# A helical minibinder on bacterial HPr

The binder covered a mostly helical face of the bacterial phosphocarrier protein HPr. One side of this surface offered alanines and a leucine flanked by arginines. The other offered an exposed methionine among further nonpolar side chains, bordered by polar loops. The 69-residue binder lay across both with two helices. All structures and binding outcomes described here came from computation, and none was measured in a laboratory.

Target sequence: MTRKPHAQQPANGHAVVKDLTIVNRFGIHARPAALFVRTASQFACDIEVEKNGSTVSAKSIMGLLTLEGSQGSVIRIRARGADAKEAVAALQELIEKKFYED

Starting binder sequence: SSDEEEVREEREMYELALEELDEENEEFQRLAARNGDGLEEFRRRFQRIYRQAEREFREKLRELEAERR

Modelled complex:
Amino acid sequence: MTRKPHAQQPANGHAVVKDLTIVNRFGIHARPAALFVRTASQFACDIEVEKNGSTVSAKSIMGLLTLEGSQGSVIRIRARGADAKEAVAALQELIEKKFYED
Amino acid sequence: SSDEEEVREEREMYELALEELDEENEEFQRLAARNGDGLEEFRRRFQRIYRQAEREFREKLRELEAERR
């Protein structure tokens, strides 16, 4: 009777993991968080974001906002699933492009 | 690829973000009601962040609507 995954933790083998620095001036505020969620939601894989010991889903807008990722912060993106590599690459590009904020 | 299409996509993103924000706030309120006052600091921080984000999304939507004039 294992109707649900063992929800408190996915297996952590073979996750794609990347540490990225937030480089846009105002960090992950409302608009960048919305862009992050929209980008992450294009992928089927599970995607988590970690900062300072707190872990949230990359597909949760309040989760991302509560990390309070300011400029210079390092976040860790962890993705698991068939499209995990592509998901991490897309999120990396979004961050490197400063969430398209000049 | 026109400016109108970009504005439409951006508006839809903010509208979806507001829906998601409201859904997460409702779930948080249900959780907070079950926990009483054990999470007061987190509750205050969550509400501050929620209100700031809601204000920013609504401001963006108003700006996009004003551009249609």
């Amino acid at each position: 009777m294992t109707r649900k995954p063992h929800a408190q933790q996915p297996a952590n083998g073979h996750a794609v993991v990347k540490d990225l620095t937030i480089v846009n001036r105002f960090g992950i505020h409302a608009r960048p968080a919305a862009l992050f969620v929209r980008t992450a939601s294009q992928f089927a894989c599970d995607i988590e974001v970690e900062k300072n010991g707190s872990t949230v889903s990359a597909k949760s807008i309040m989760g991302l906002l509560t990390l309070e990722g300011s400029q210079g912060s390092v976040i860790r993106i962890r993705a698991r699933g068939a499209d995990a590599k592509e998901a991490v690459a897309a999120l990396q590009e979004l961050i490197e492009k400063k969430f398209y904020e000049d | 690829s026109s400016d109108e299409e970009e504005v439409r996509e951006e508006r839809e993103m903010y509208e979806l973000a507001l829906e998601e924000l409201d859904e997460e706030n409702e779930e948080f309120q249900r959780l907070a009601a079950r926990n009483g006052d054990g999470l007061e600091e987190f509750r205050r921080r969550f509400q501050r962040i929620y209100r700031q984000a809601e204000r920013e999304f609504r401001e963006k939507l108003r700006e996009l609507e004003a551009e249609r004039r």

Each round mutated the running best, initially the starting binder, and was compared with it.

## Helix 1 and the target's Arg31

In round 1, Y14W within the binding region was predicted to strongly disfavor binding. The binder's Tyr14 had rested against target Arg31 and hydrogen-bonded to it. Tryptophan stayed against Arg31 and reached target Ala34, but the hydrogen bond disappeared, as did the contact between binder Met13 and Ala34. The larger ring probably could not replace the tyrosine hydroxyl. The mutation was dropped.

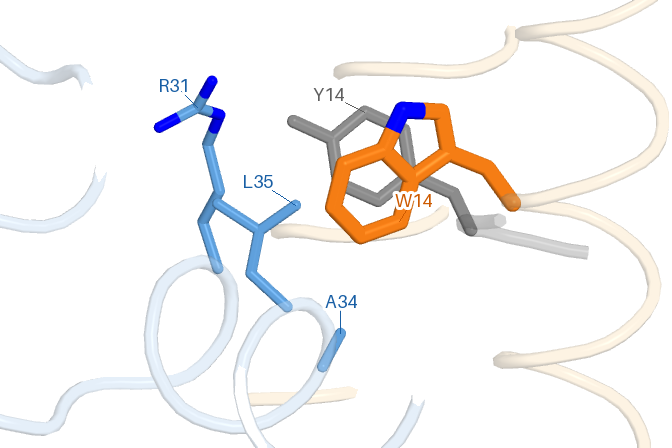
Y14W beside target Arg31, Ala34 and Leu35, with the old side chain in gray, the new one in orange and target residues in blue. In every panel, a dashed line is a polar contact in that particular model; the discussion ignores those that don't recur across predictions.

For predicted binding, E9T+E10K+Y50M in round 2 was very harmful. Lysine removed the salt bridge from binder Glu10 to target Arg31 and put a positive charge in its place. Thr9 only grazed target Arg38, as the glutamate had, and Met50 kept the tyrosine's contact with target Met62. The charge reversal was a plausible cause, though it was not tested alone. None of the three was kept.

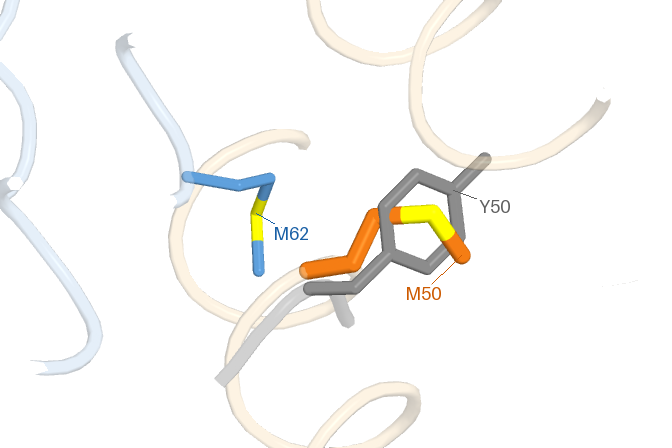
Y50M next to target Met62.

Once M13F was adopted in round 3, the binder was predicted to bind more tightly. Phenylalanine lay against the same target residues as methionine: Ala34, Leu35 and Arg38. Its broad, rigid ring probably covered this patch better. The gain came even though binder Glu10 lost its salt bridge to target Arg31 and binder Phe57 lost touch with target Ile61, so neither contact seemed essential. This became the running best.

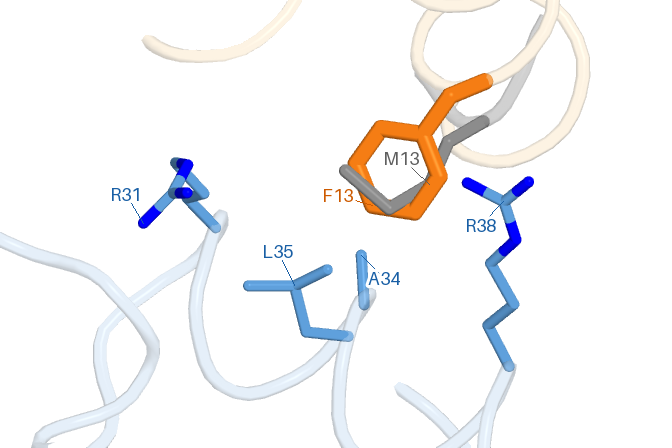
M13F among target Arg31, Ala34, Leu35 and Arg38.

Round 4 placed Y14W beside the new Phe13, and the modelled outcome was a less stable complex. Tryptophan again touched target Arg31 without hydrogen-bonding to it, which suggested that ring contact alone was not enough. Tyr14 stayed.

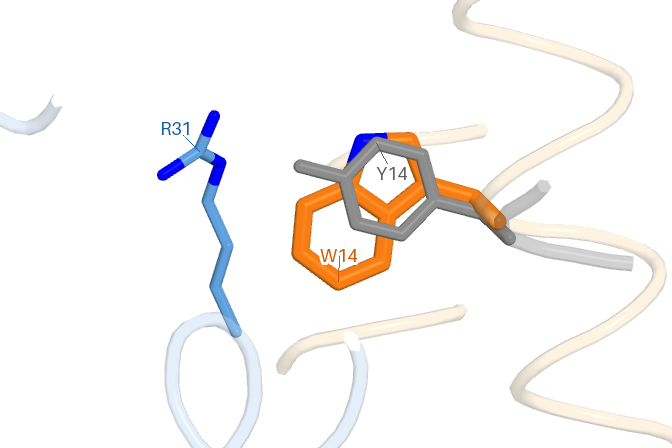
Y14W against target Arg31.

## Across the alanine and methionine patches

In round 5, E20M+I49S+F57H strongly disfavored binding in the prediction. Binder Met20 kept the glutamate's contact with target Ile61 and added Val37. On helix 2, however, Ser49 scarcely reached target Met62, Leu65 and Thr66, which isoleucine had covered, and His57 held target Ala30 but not Ala34. New contacts from binder Phe42 to Thr66 and binder Ala53 to Ala30 did not compensate. Making two nonpolar positions polar probably weakened the packing, and the set was discarded.

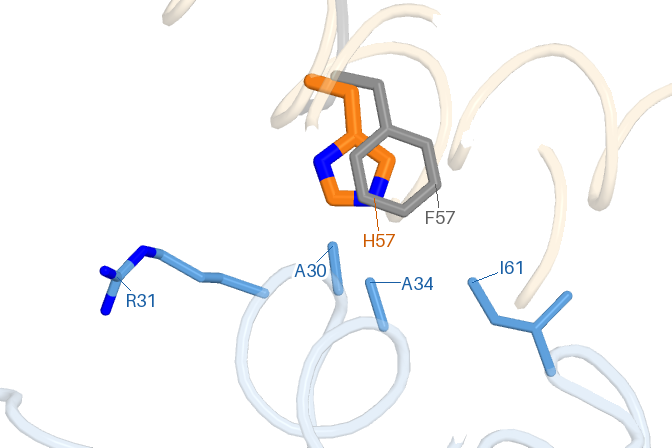
F57H near target Ala30, Arg31, Ala34 and Ile61.

Round 6, E24F+R45L+E56D, was computed to be very harmful to binding. The variant could not be placed reliably on the target, so its contacts were unknown. Beforehand, binder Glu24 had hydrogen-bonded to target Ser60 and the backbone of Ile61 and Met62. Binder Arg45 had bonded to the backbone of target Thr66 and formed a salt bridge with Glu68, while binder Glu56 had hydrogen-bonded to target His29. Phenylalanine and leucine cannot make such side-chain bonds, and aspartate has less reach. All three were dropped.

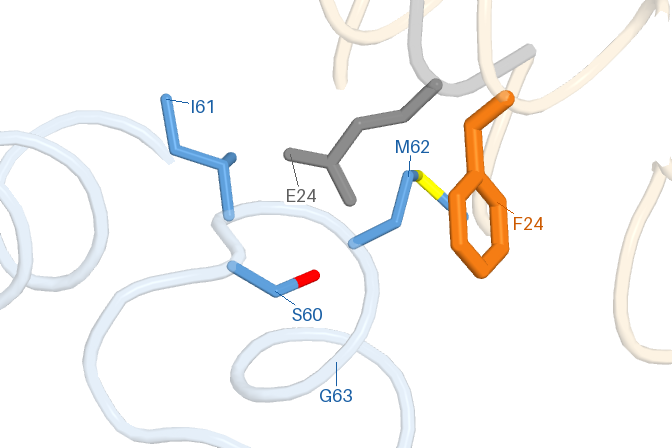
E24F by target Ser60, Ile61, Met62 and Gly63.

With F57D in round 7, the binder was expected to bind much more loosely. Its Phe57 had covered target Ala30 and Ala34, whereas aspartate only brushed Ala30. A short, charged side chain was probably a poor match for these methyl groups. A new contact from binder Phe46 to target Thr66 did not offset the change, and Phe57 remained.

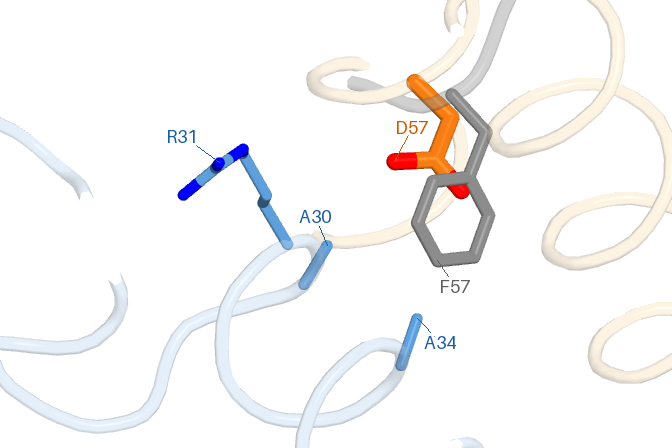
F57D facing target Ala30, Arg31 and Ala34.

N25Y, in round 8, left the modelled complex about as stable as before. Neither asparagine nor tyrosine at this helix 1 position made lasting contact with the target, so the added ring apparently had nothing to engage. Binder Phe46 again picked up target Thr66, to no evident benefit. The running best was unchanged.

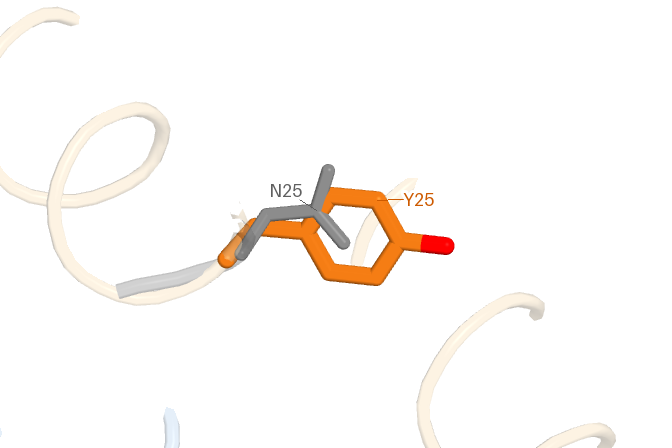
N25Y, with no target residue close enough to be drawn.

## The target's Lys59 to Glu68 stretch and its neighbors

In round 9, E4P+V7L+E20Q was predicted to favor binding. Binder positions 4 and 7 had no steady contact with the target before or after. Gln20 kept the contact with target Ile61 and added a hydrogen bond to the backbone of target Lys59. An amide can donate a hydrogen bond where a charged carboxylate cannot, which could explain the gain, although the other two mutations may have contributed through the binder's own helix. All three entered the running best.

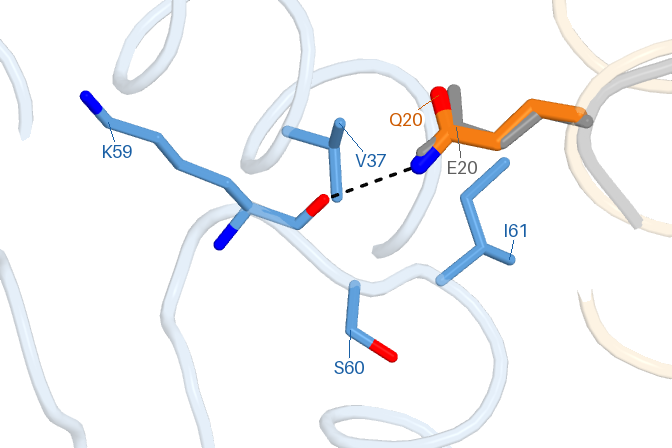
E20Q near target Val37, Lys59, Ser60 and Ile61.

For computed binding, E24A+F46V+I49Y in round 10 was harmful. Binder Ala24 and Val46 still touched target Met62, but the hydrogen bonds of Glu24 were gone. Tyr49 gave up target Met62 and Leu65, kept Thr66 and hydrogen-bonded to Glu68. Elsewhere on the binder, Gln20 lost its hold on target Lys59 and Ile61, and Arg45 lost its bond to the Thr66 backbone, while Phe57 regained Ile61. The losses suggested a shift in how the binder sat, and the set was not kept.

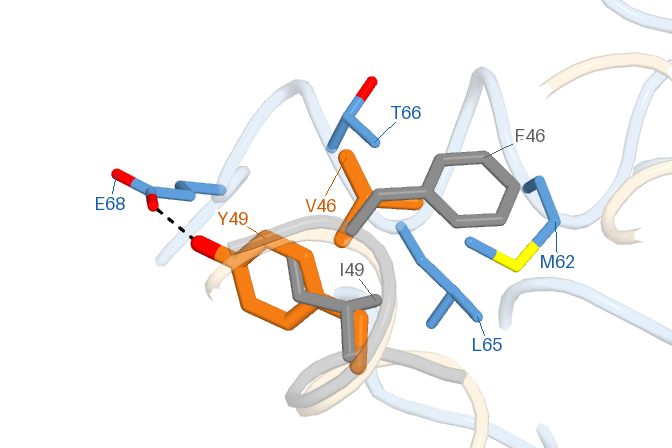
I49Y and F46V beside target Met62, Leu65, Thr66 and Glu68.

With F13Y+E24A+R45F in round 11, the binder was predicted to bind much more loosely. Its Tyr13 kept target Ala34 and Arg38 but lost Leu35, and Ala24 again touched only Met62. Phe45 lay against target Thr66 and Glu68 without the arginine's hydrogen bond or salt bridge. Binder Gln20 lost target Lys59, and both it and binder Leu21 let go of Ile61, which Phe57 picked up. Nonpolar contact seemed a poor substitute for the polar bonds, though no single mutation could be blamed. All were dropped.

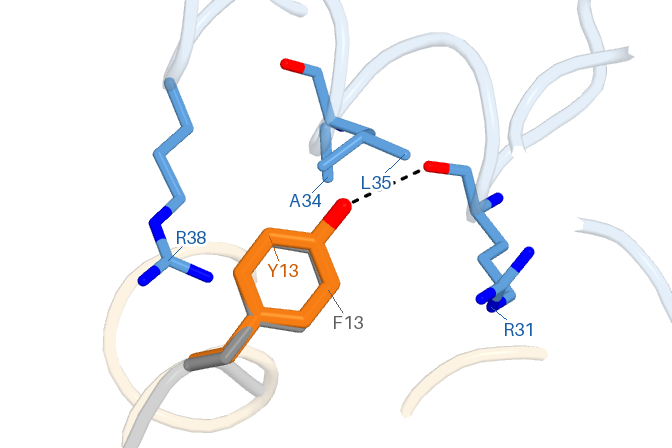
F13Y among target Arg31, Ala34, Leu35 and Arg38.

The predicted outcome of F13W+Q20M+F46Y in round 12 was a destabilized complex. Binder Trp13 hydrogen-bonded to the backbone of target Ala34 and reached Val37, keeping Arg38 but leaving Leu35. Met20 retained target Ile61 without the bond to Lys59, and Tyr46 stayed on target Met62. The binder's Lys60 also came close to the like-charged target Arg31. That repulsion or either lost contact could have mattered. The running best stood.

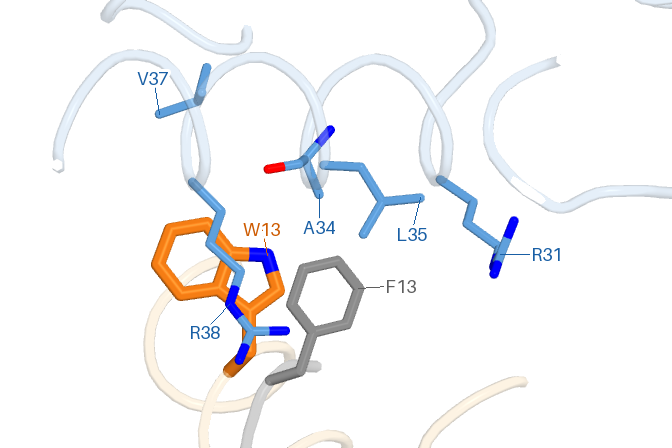
F13W near target Arg31, Ala34, Leu35, Val37 and Arg38.

## The target's Arg31 and the face of helix 2

In round 13, Y14W was predicted to disfavor binding, now in the binder carrying Gln20. As before, tryptophan kept the contact with target Arg31 and lost the hydrogen bond. The same loss in different backgrounds strengthened the inference that the hydroxyl mattered, and Tyr14 was retained.

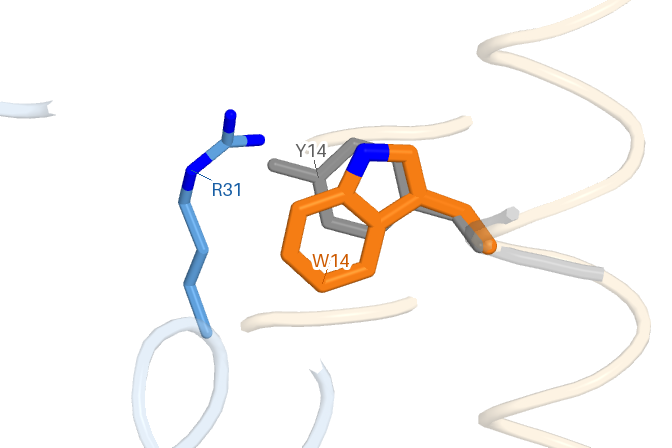
Y14W alongside target Arg31.

For predicted binding, A53G in round 14 was largely inconsequential. The binder's Ala53 had only skimmed target Ala30 and Leu65, and glycine skimmed just Ala30, so the methyl group probably contributed little. Binder Glu56 gained contact with target His29 and a hydrogen bond to the Arg31 backbone, with no clear net effect. Ala53 stayed.

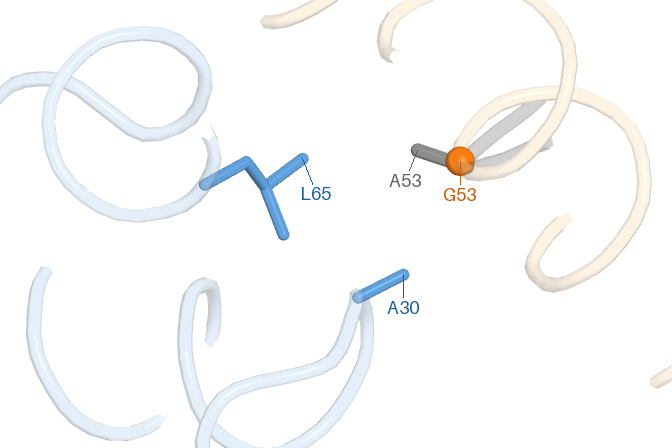
A53G opposite target Ala30 and Leu65.

With I49L in round 15, the binder was expected to bind about as before. Isoleucine had contacted target Met62, Leu65 and Thr66, while leucine contacted only Thr66. The contacts did not explain this tolerance, although the two side chains are alike in size and hydrophobicity. The mutation was not carried forward.

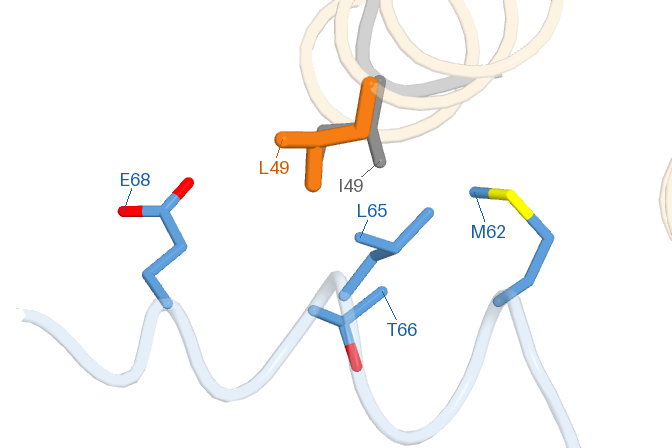
I49L near target Met62, Leu65, Thr66 and Glu68.

F57M, in round 16, left the computed stability of the complex essentially unchanged. Methionine kept target Ala30 and lost Ala34. Set beside the aspartate result, this suggested that binder position 57 needed nonpolar bulk over Ala30, but not necessarily a ring. Phe57 remained in the running best.

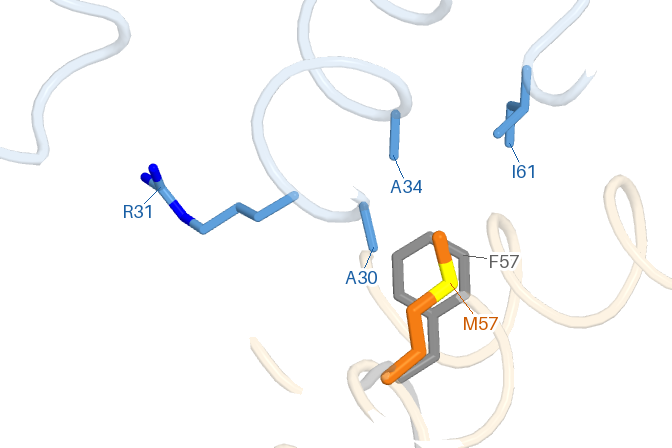
F57M near target Ala30, Arg31, Ala34 and Ile61.

In round 17, E24Y+R45Y+E56L was predicted to strongly disfavor binding. As in round 6, no dependable arrangement of the complex emerged. The mutations replaced the binder's charged links to the target's Ser60 region, to Thr66 and Glu68, and to His29 and the Ala30 backbone. These bonds probably helped to orient the binder, though their separate contributions were unresolved. The variant was discarded.

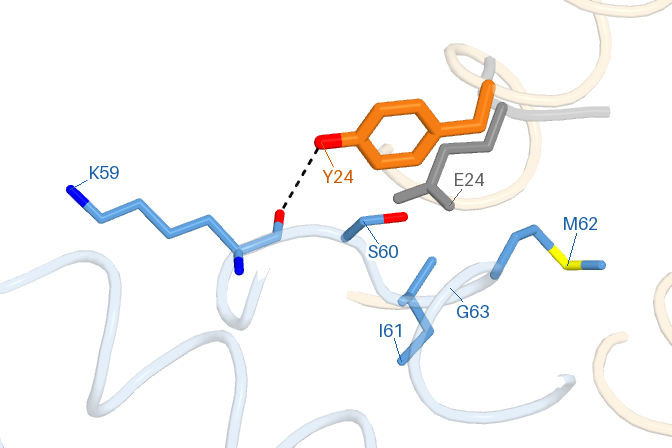
E24Y by target Lys59, Ser60, Ile61, Met62 and Gly63.

## The whole interface

The best design came from round 9 and carried E4P+V7L+M13F+E20Q. It was predicted to bind better than the starting binder, with a confidently modelled interface.

Final binder sequence: SSDPEELREEREFYELALEQLDEENEEFQRLAARNGDGLEEFRRRFQRIYRQAEREFREKLRELEAERR

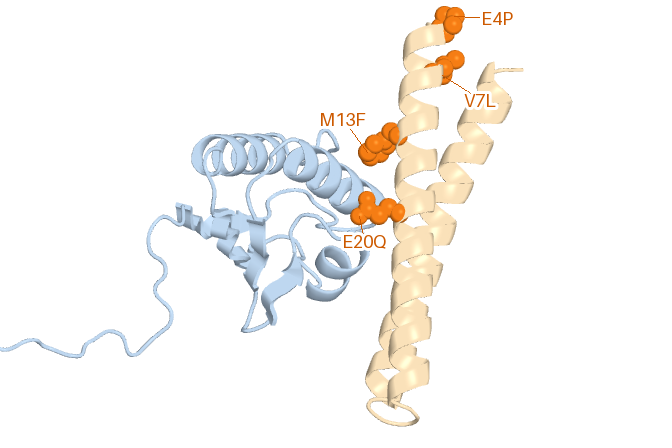
The final complex, with the target in pale blue, the binder in pale orange and the side chains that differ from the start as orange spheres.

The predictions favored nonpolar cover of the target's exposed patches. Binder Phe13 suited target Ala34, Leu35 and Arg38, while phenylalanine or methionine at binder position 57 suited Ala30. Binder Leu21, Phe46, Ile49 and Tyr50 surrounded target Met62, and leucine was tolerated at position 49.

Around these patches, the predictions favored specific polar partners: binder Tyr14 for target Arg31, Gln20 for the Lys59 backbone, Glu24 for Ser60 and the adjoining backbone, Arg45 for Thr66 and Glu68, and Glu56 for His29. Only Tyr14 among these was mutated alone, so the case for the others rested on combined mutations.

The predictions argued against tryptophan at binder position 14, aspartate at 57, and combinations that removed Glu24, with or without Arg45. More tentatively, they disfavored a small polar residue at binder position 49 and positive charge near the target's Arg31.